The target is a DUF4864 domain-containing protein.

Target sequence: MSEREYPVADLPTPRETYSPGDAVSLQLDALETNDDPFENAGIMTAYNFASPANRRSTGPLDRFIAMVQSPQYRPMIDFEEAVRGPVERDENYAEQRVTVTGPDGRTTTYEFGLSVQSVGEFRGCWQTDRVVVV

Starting minibinder sequence: MSLEERFEIAYEDLLETLEKYGADIAANMIYNFFYGKPELREKAKEYFKKKGDPEKIDEIFDIYR

This is the structural model for those sequences.
């Protein structure tokens, strides 16, 4: 089995009509209320937007959840504030910085790296290849 | 905040990550936190080796070299 529980049912998924900024915003909106409509639904939404390349490194789903729950990414869970920078797009690649203030007041700036998928279920859609601290 | 204070916070984050989520996730944390900052990464590595087990710190830092 290449993937367990992908995409996670009944949560947002990539669509060709979403811009790279939309893809980031959908993940942030879901993470802002992480347990709505169920436990870790926000993190699971982020997993749906993770590219195949990303998931090869961060998956399966249980491992991805643990990674987002760890101290480095935890500020994104139920955050108090997210300030998005401009989307920097070059053809099928895009980057966006997001400065997040977590529920404990810890502020972290992340850079989302995204690309348009060329194959697979979400061909033609923007997905997240990486989220790194900047 | 001083560099030492920042490293202490990062060290505490590393210990929690290692305890709760394992070495692979802890190594990923180190890679992402010091992304593009190789000199800072080496300074942090030396700081962490003084705080904890040098061999274990070396192992974690080497997973994503």
């Amino acid at each position: 089995m290449s993937e367990r529980e992908y995409p996670v049912a009944d949560l947002p998924t990539p669509r060709e009509t979403y811009s790279p900024g939309d893809a980031v915003s959908l993940q942030l909106d879901a993470l802002e209320t992480n347990d709505d409509p169920f436990e870790n639904a926000g993190i699971m939404t982020a997993y749906n937007f993770a590219s195949p390349a990303n998931r090869r490194s961060t998956g399966p789903l249980d491992r991805f959840i643990a990674m987002v729950q760890s101290p480095q990414y935890r500020p994104m869970i139920d955050f108090e504030e997210a300030v998005r920078g401009p989307v920097e797009r070059d053809e099928n690649y895009a980057e966006q910085r997001v400065t997040v203030t977590g529920p404990d007041g810890r502020t972290t700036t992340y850079e989302f790296g995204l690309s348009v998928q060329s194959v697979g279920e979400f061909r033609g859609c923007w997905q997240t290849d990486r989220v790194v601290v900047v | 905040m001083s560099l030492e204070e920042r490293f202490e916070i990062a060290y505490e984050d590393l210990l929690e990550t290692l305890e709760k989520y394992g070495a692979d996730i802890a190594a990923n944390m180190i890679y992402n936190f010091f992304y593009g900052k190789p000199e800072l990464r080496e300074k942090a590595k030396e700081y962490f080796k003084k705080k904890g087990d040098p061999e274990k710190i070396d192992e974690i830092f080497d997973i994503y070299r």

All structures and binding changes described here are computed predictions, not measurements.

## Design 1: I25->F

I25, in the binder's second helix, rests against the target's A66 and M67. The short version for I25->F: likely worse binding. The variant cannot be placed reliably on the target, so its contacts are unknown, though a rigid ring may fit poorly where isoleucine sat. The starting sequence remains the working design.

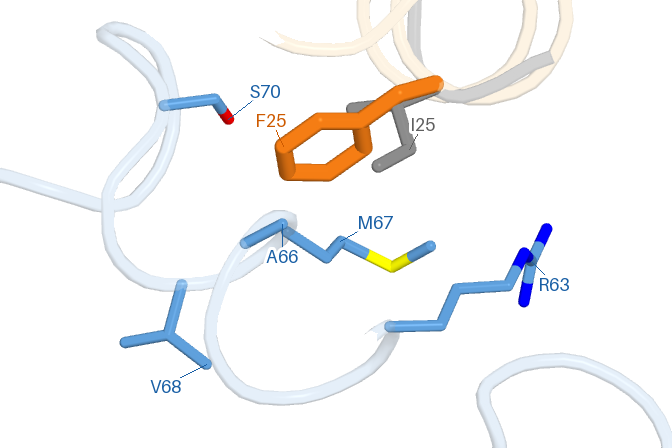
I25->F overlaid on the earlier design's pose, with the old side chain gray, the new one orange, and target residues including A66 and M67 blue. Throughout, dashed lines are the polar contacts of just the one model drawn; the text follows the consensus of the predictions, so the two can differ.

## Design 2: E16->L and T17->S

In the binder's first helix, E16 lies against target P71 and forms a salt bridge with target R74, while T17 grazes target S70 and P71. With E16->L and T17->S, predicted binding weakens. No dependable pose emerges. Losing the charge pair is a plausible cause, but the two mutations cannot be separated here, and neither is kept.

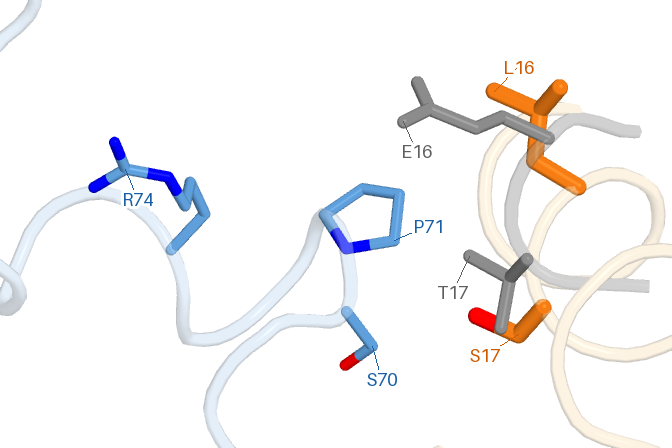
E16->L and T17->S beside target S70, P71 and R74.

## Design 3: F33->R

F33, in the binder's second helix, makes only glancing contact with target Q72 and V133. F33->R may make the binder far more potent at binding than the working design. The arginine is modelled lying against both residues and hydrogen bonding to Q72. A flexible side chain may settle here more easily than a ring, even with the positive charge of target R106 nearby. R33 joins the working design.

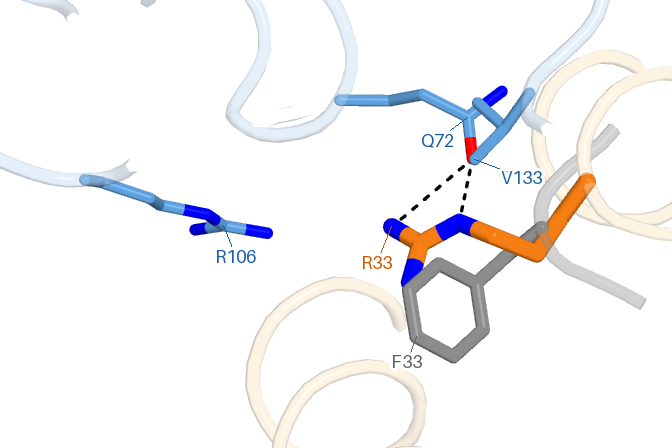
F33->R with target Q72, R106 and V133.

## Design 4: I9->E and N28->L

The binder's I9, in the first helix, scarcely reaches target R106, and its N28, in the second, sits against target M67. With I9->E and N28->L, the binder is predicted to outperform the working design.

E9 now lies along target R106 and forms a salt bridge with it, while L28 touches target T58 as well as M67. Elsewhere, binder Y21 gains a hydrogen bond to the backbone of target Q69, and binder I25 and N32 lose some contacts. The charge pair, the added nonpolar surface or both could account for the gain. Both mutations carry forward.

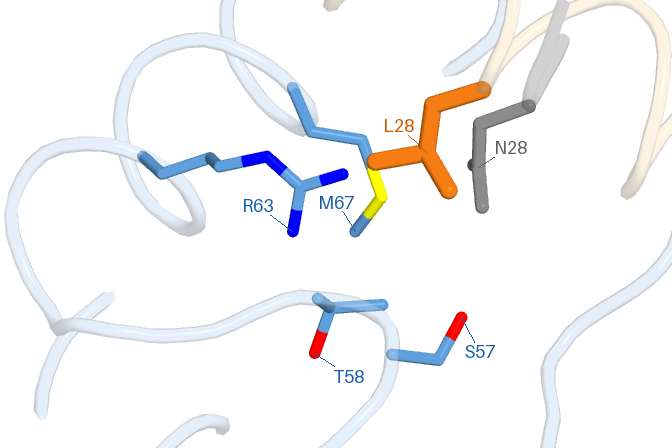
N28->L among target S57, T58, R63 and M67.

## Design 5: T17->V and M29->F

Binder T17 skims target S70 and P71. Binder M29, in the second helix, rests on target Q72 and hydrogen bonds to it through the backbone. Here's what T17->V and M29->F do together: they sharply lower predicted affinity. There is no trustworthy pose to interpret. A ring might crowd Q72, or the threonine hydroxyl might matter, and both mutations are dropped.

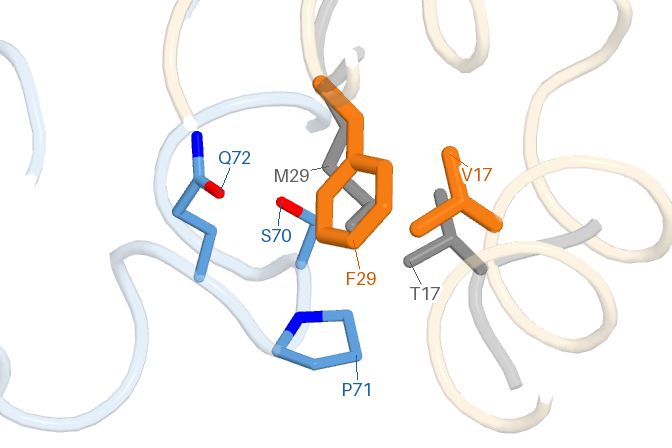
M29->F and T17->V near target S70, P71 and Q72.

## Design 6: Y35->E

Y35, in a binder loop, lies across the target's strand residues R130 and V132. In short, Y35->E likely means worse binding. The glutamate hardly reaches either residue, although binder N32 gains a hydrogen bond to target Y73. An acid near an arginine can look attractive, but no salt bridge appears, and this patch seems to prefer the broad face of a ring. Y35 stays.

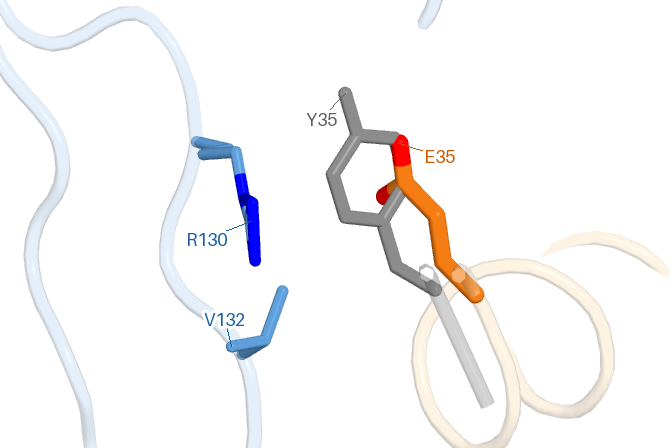
Y35->E beside target R130 and V132.

## Design 7: E16->L and L28->V

Binder E16 touches target P71 and pairs with R74, while binder L28 spans target T58 and M67. With E16->L and L28->V, binding is expected to weaken. L16 keeps the P71 contact but cannot form the salt bridge, and the shorter V28 reaches only M67. Either loss could outweigh the contacts that binder I25 and N32 pick up. The working design is unchanged.

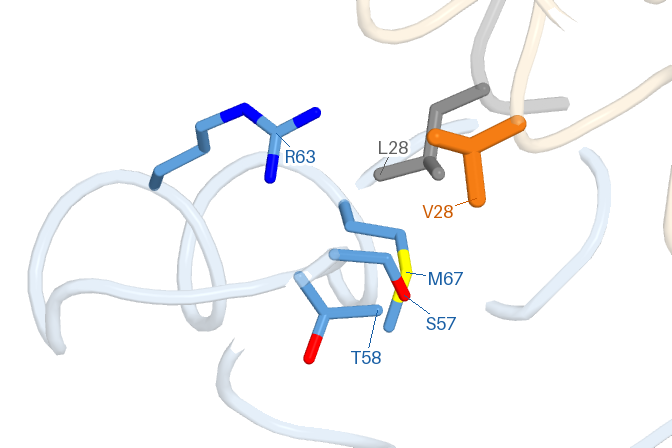
L28->V among target S57, T58, R63 and M67.

## Design 8: D13->T and E16->F

D13 and E16, about a turn apart on the binder's first helix, both touch target P71 and form salt bridges with target R106 and R74, respectively. D13->T with E16->F may leave the binder far less potent at binding than the working design. Its placement is too uncertain to show contacts, but removing two acids that face arginines is a reasonable explanation. Neither mutation is kept.

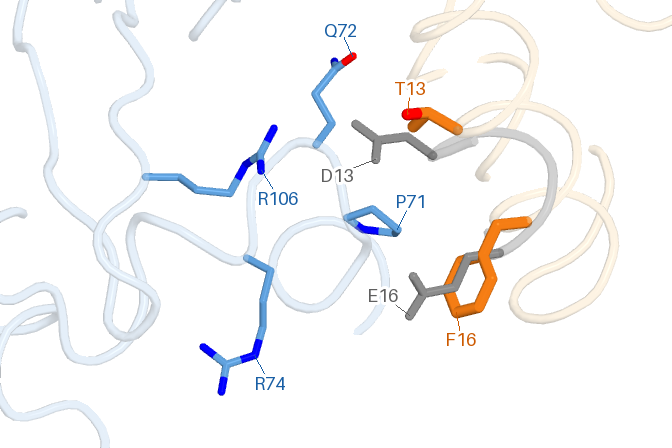
D13->T and E16->F with target P71, Q72, R74 and R106.

## Design 9: E9->F and E16->I

Binder E9 pairs with target R106, and binder E16 with target R74 beside P71. Carrying E9->F and E16->I, the binder is predicted to underperform the working design by a wide margin. F9 finds no lasting contact, and I16 retains only P71. Two salt bridges are gone, and hydrophobic bulk apparently does not replace them. Both glutamates stay.

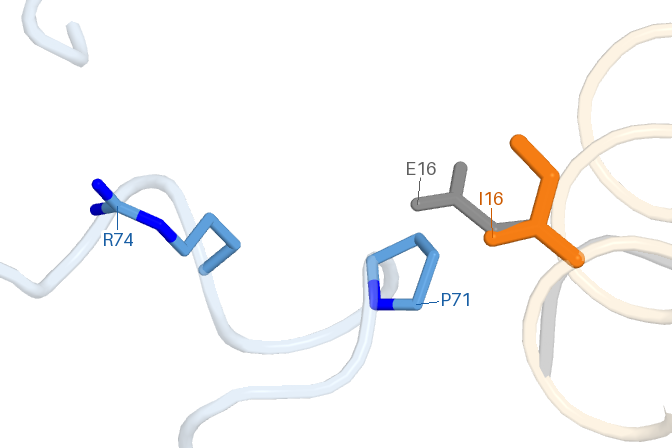
E16->I beside target P71 and R74.

## Design 10: R6->K

R6, early in the binder's first helix, just brushes the target's last residue, V134. Here's what R6->K does: it leaves predicted affinity about the same. The lysine makes no consistent contact, which suggests that little is at stake in this swap of positive side chains at the rim. The working design keeps R6.

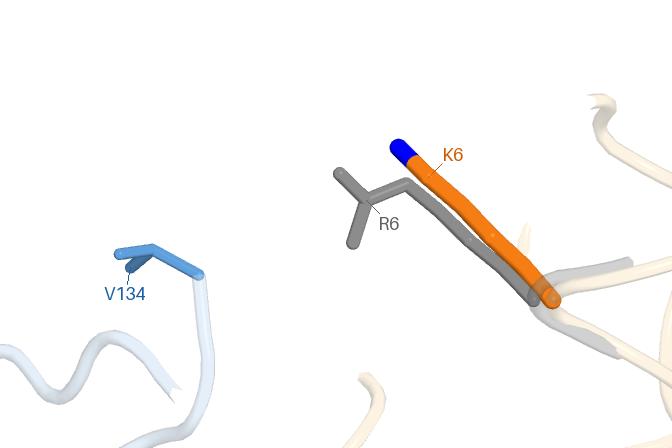
R6->K near target V134.

## Design 11: Y21->I and L28->M

Y21, in the binder's first helix, lies against target Q69 and S70 and hydrogen bonds to the Q69 backbone. Binder L28 touches target T58 and M67. The short version for Y21->I with L28->M: likely much worse binding.

I21 touches target A66 and S70 but has no hydroxyl to offer, and M28 keeps only T58. Other contacts rearrange too, including the loss of a hydrogen bond between binder Y64 and target R63. Removing the tyrosine may be costly, though its share cannot be isolated. Both mutations are set aside.

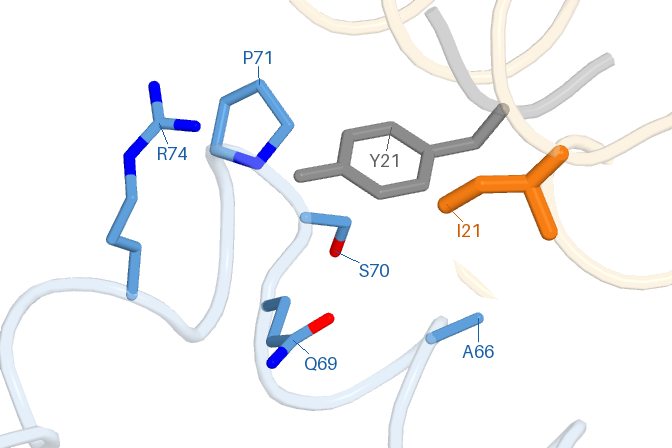
Y21->I with target A66, Q69, S70, P71 and R74.

## Design 12: E16->F

Binder E16, the partner of target P71 and R74, now changes alone. With E16->F, predicted binding weakens greatly. The ring still rests on P71, but the salt bridge is lost, as is binder Y21's hydrogen bond to target Q69. Leucine and isoleucine also kept P71 in designs that fell behind, so covering the proline seems insufficient without the negative charge. E16 stays.

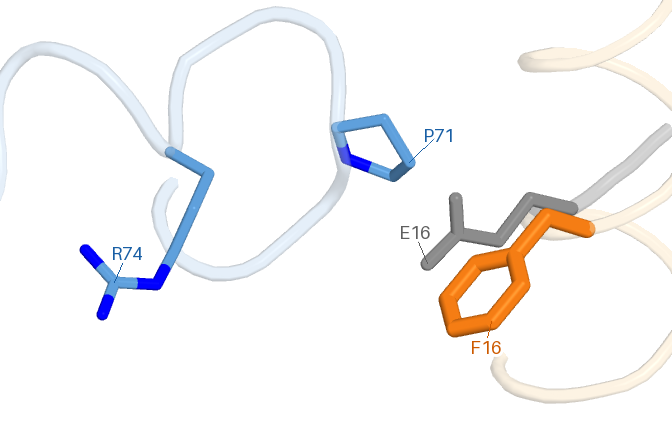
E16->F beside target P71 and R74.

## Design 13: E9->K and D13->E

Binder E9 and D13 both form salt bridges with target R106, and D13 also touches target P71. E9->K with D13->E may render the binder much less potent at binding than the working design. E13 keeps both of the aspartate's contacts, while K9 puts a positive charge near R106. Repulsion probably contributes, but the longer acid may also carry a cost. Neither mutation goes forward.

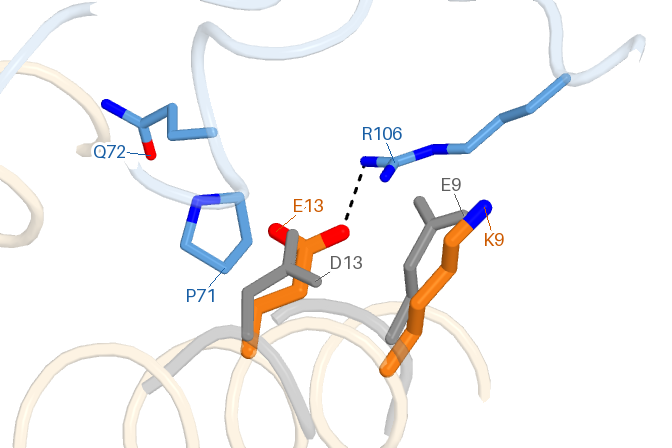
D13->E and E9->K with target P71, Q72 and R106.

## Design 14: D13->E

Binder D13 sits against target P71 and pairs with target R106, and D13->E lengthens it by one methylene group. This variant is predicted to fall far short of the working design. E13 still touches P71, but here it lacks the salt bridge, and binder E9 no longer lies snugly against R106. The bridge survived in design 13, so glutamate can reach the arginine, but its extra length may disturb the local fit. Even a conservative mutation can matter, and D13 stays.

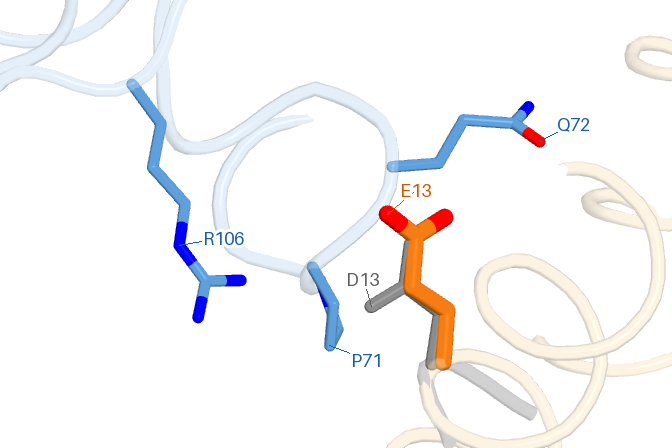
D13->E with target P71, Q72 and R106.

## Design 15: E9->S

Binder E9 runs alongside target R106 and pairs with its charge. Here's what E9->S does: it lowers expected affinity. Serine, short and neutral, holds no stable contact with the target. Because this mutation comes alone, it supports the idea that the glutamate contributes in its own right. E9 is retained.

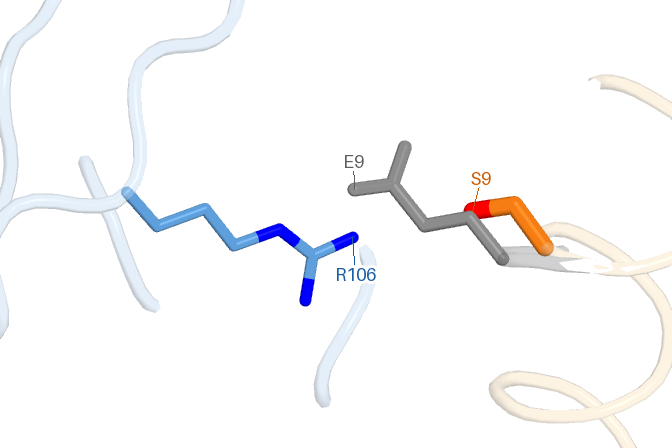
E9->S near target R106.

## Design 16: R33->L

In the working design, binder R33 rests against target Q72 and V133. In brief, R33->L likely makes no real difference to binding. L33 keeps only V133, and contacts shift elsewhere: binder Y21 reaches target P71, for example, while binder L28 leaves target T58. Since leucine does about as well, the gain in design 3 may owe more to replacing the ring than to adding a charge. R33 stays.

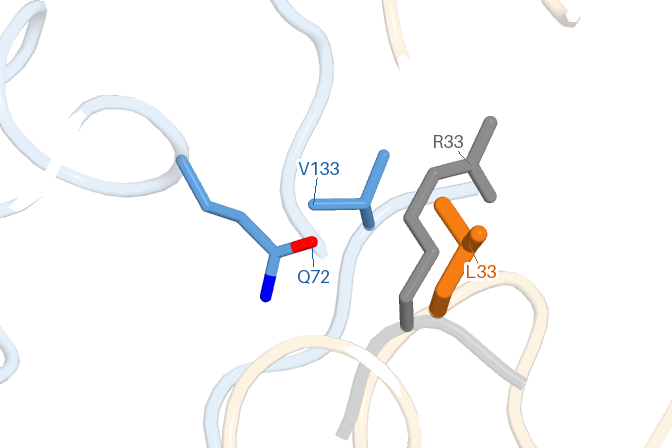
R33->L beside target Q72 and V133.

## Design 17: D24->W and Y35->F

D24, in the binder's second helix, forms a salt bridge with target R63, and binder Y35 covers target R130 and V132. With D24->W and Y35->F, predicted binding improves.

W24 gives up the salt bridge but lies against target S57 and R63 and hydrogen bonds to the S57 backbone. Binder I25 gains target R63 and M67, binder L28 trades M67 for S57, and binder Y64 loses its hydrogen bond to R63. F35 keeps the tyrosine's contacts. Broader packing around the tryptophan is a plausible reason, though neither mutation is tested alone. Both are kept.

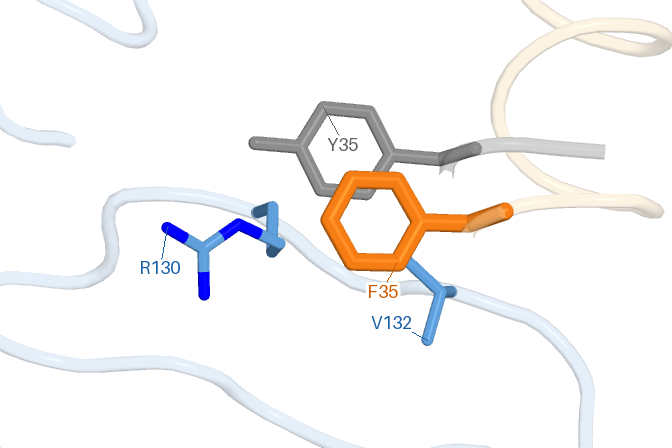
Y35->F beside target R130 and V132.

## The final design

Design 17 is the best of the series and is predicted to bind far better than the start, with a confidently modelled interface. It carries I9->E, D24->W, N28->L, F33->R and Y35->F.

Final sequence: MSLEERFEEAYEDLLETLEKYGAWIAALMIYNRFFGKPELREKAKEYFKKKGDPEKIDEIFDIYR

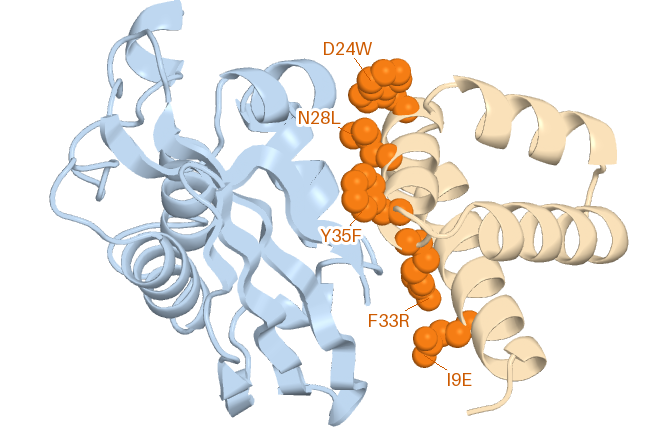
The whole final complex, with the target pale blue, the binder pale orange, and side chains that differ from the start as orange spheres.

## What this target wants

On the binder's first helix, the predictions favor a row of acids: E9 and D13 facing target R106, and E16 facing target R74. Length appears to matter as well as charge, with aspartate strongly preferred to glutamate at 13. Further along, binder Y21 supplies a ring and a hydrogen bond to the backbone of target Q69.

On the second helix, they favor largely nonpolar side chains, with W24, I25 and L28 covering the target patch of S57, T58, R63, A66 and M67. Binder M29 engages target Q72, and binder N32, never varied, hydrogen bonds to target Y73 and V133. Binder position 33 accepts arginine or leucine, while loop position 35 suits an aromatic ring over target R130 and V132.

The predictions argue against phenylalanine at binder positions 16, 25 or 33, glutamate at 13 or 35, and neutralizing or reversing the charges in the acidic row. Replacements for binder Y21, L28 and M29 also warrant caution, though that evidence comes only from paired mutations.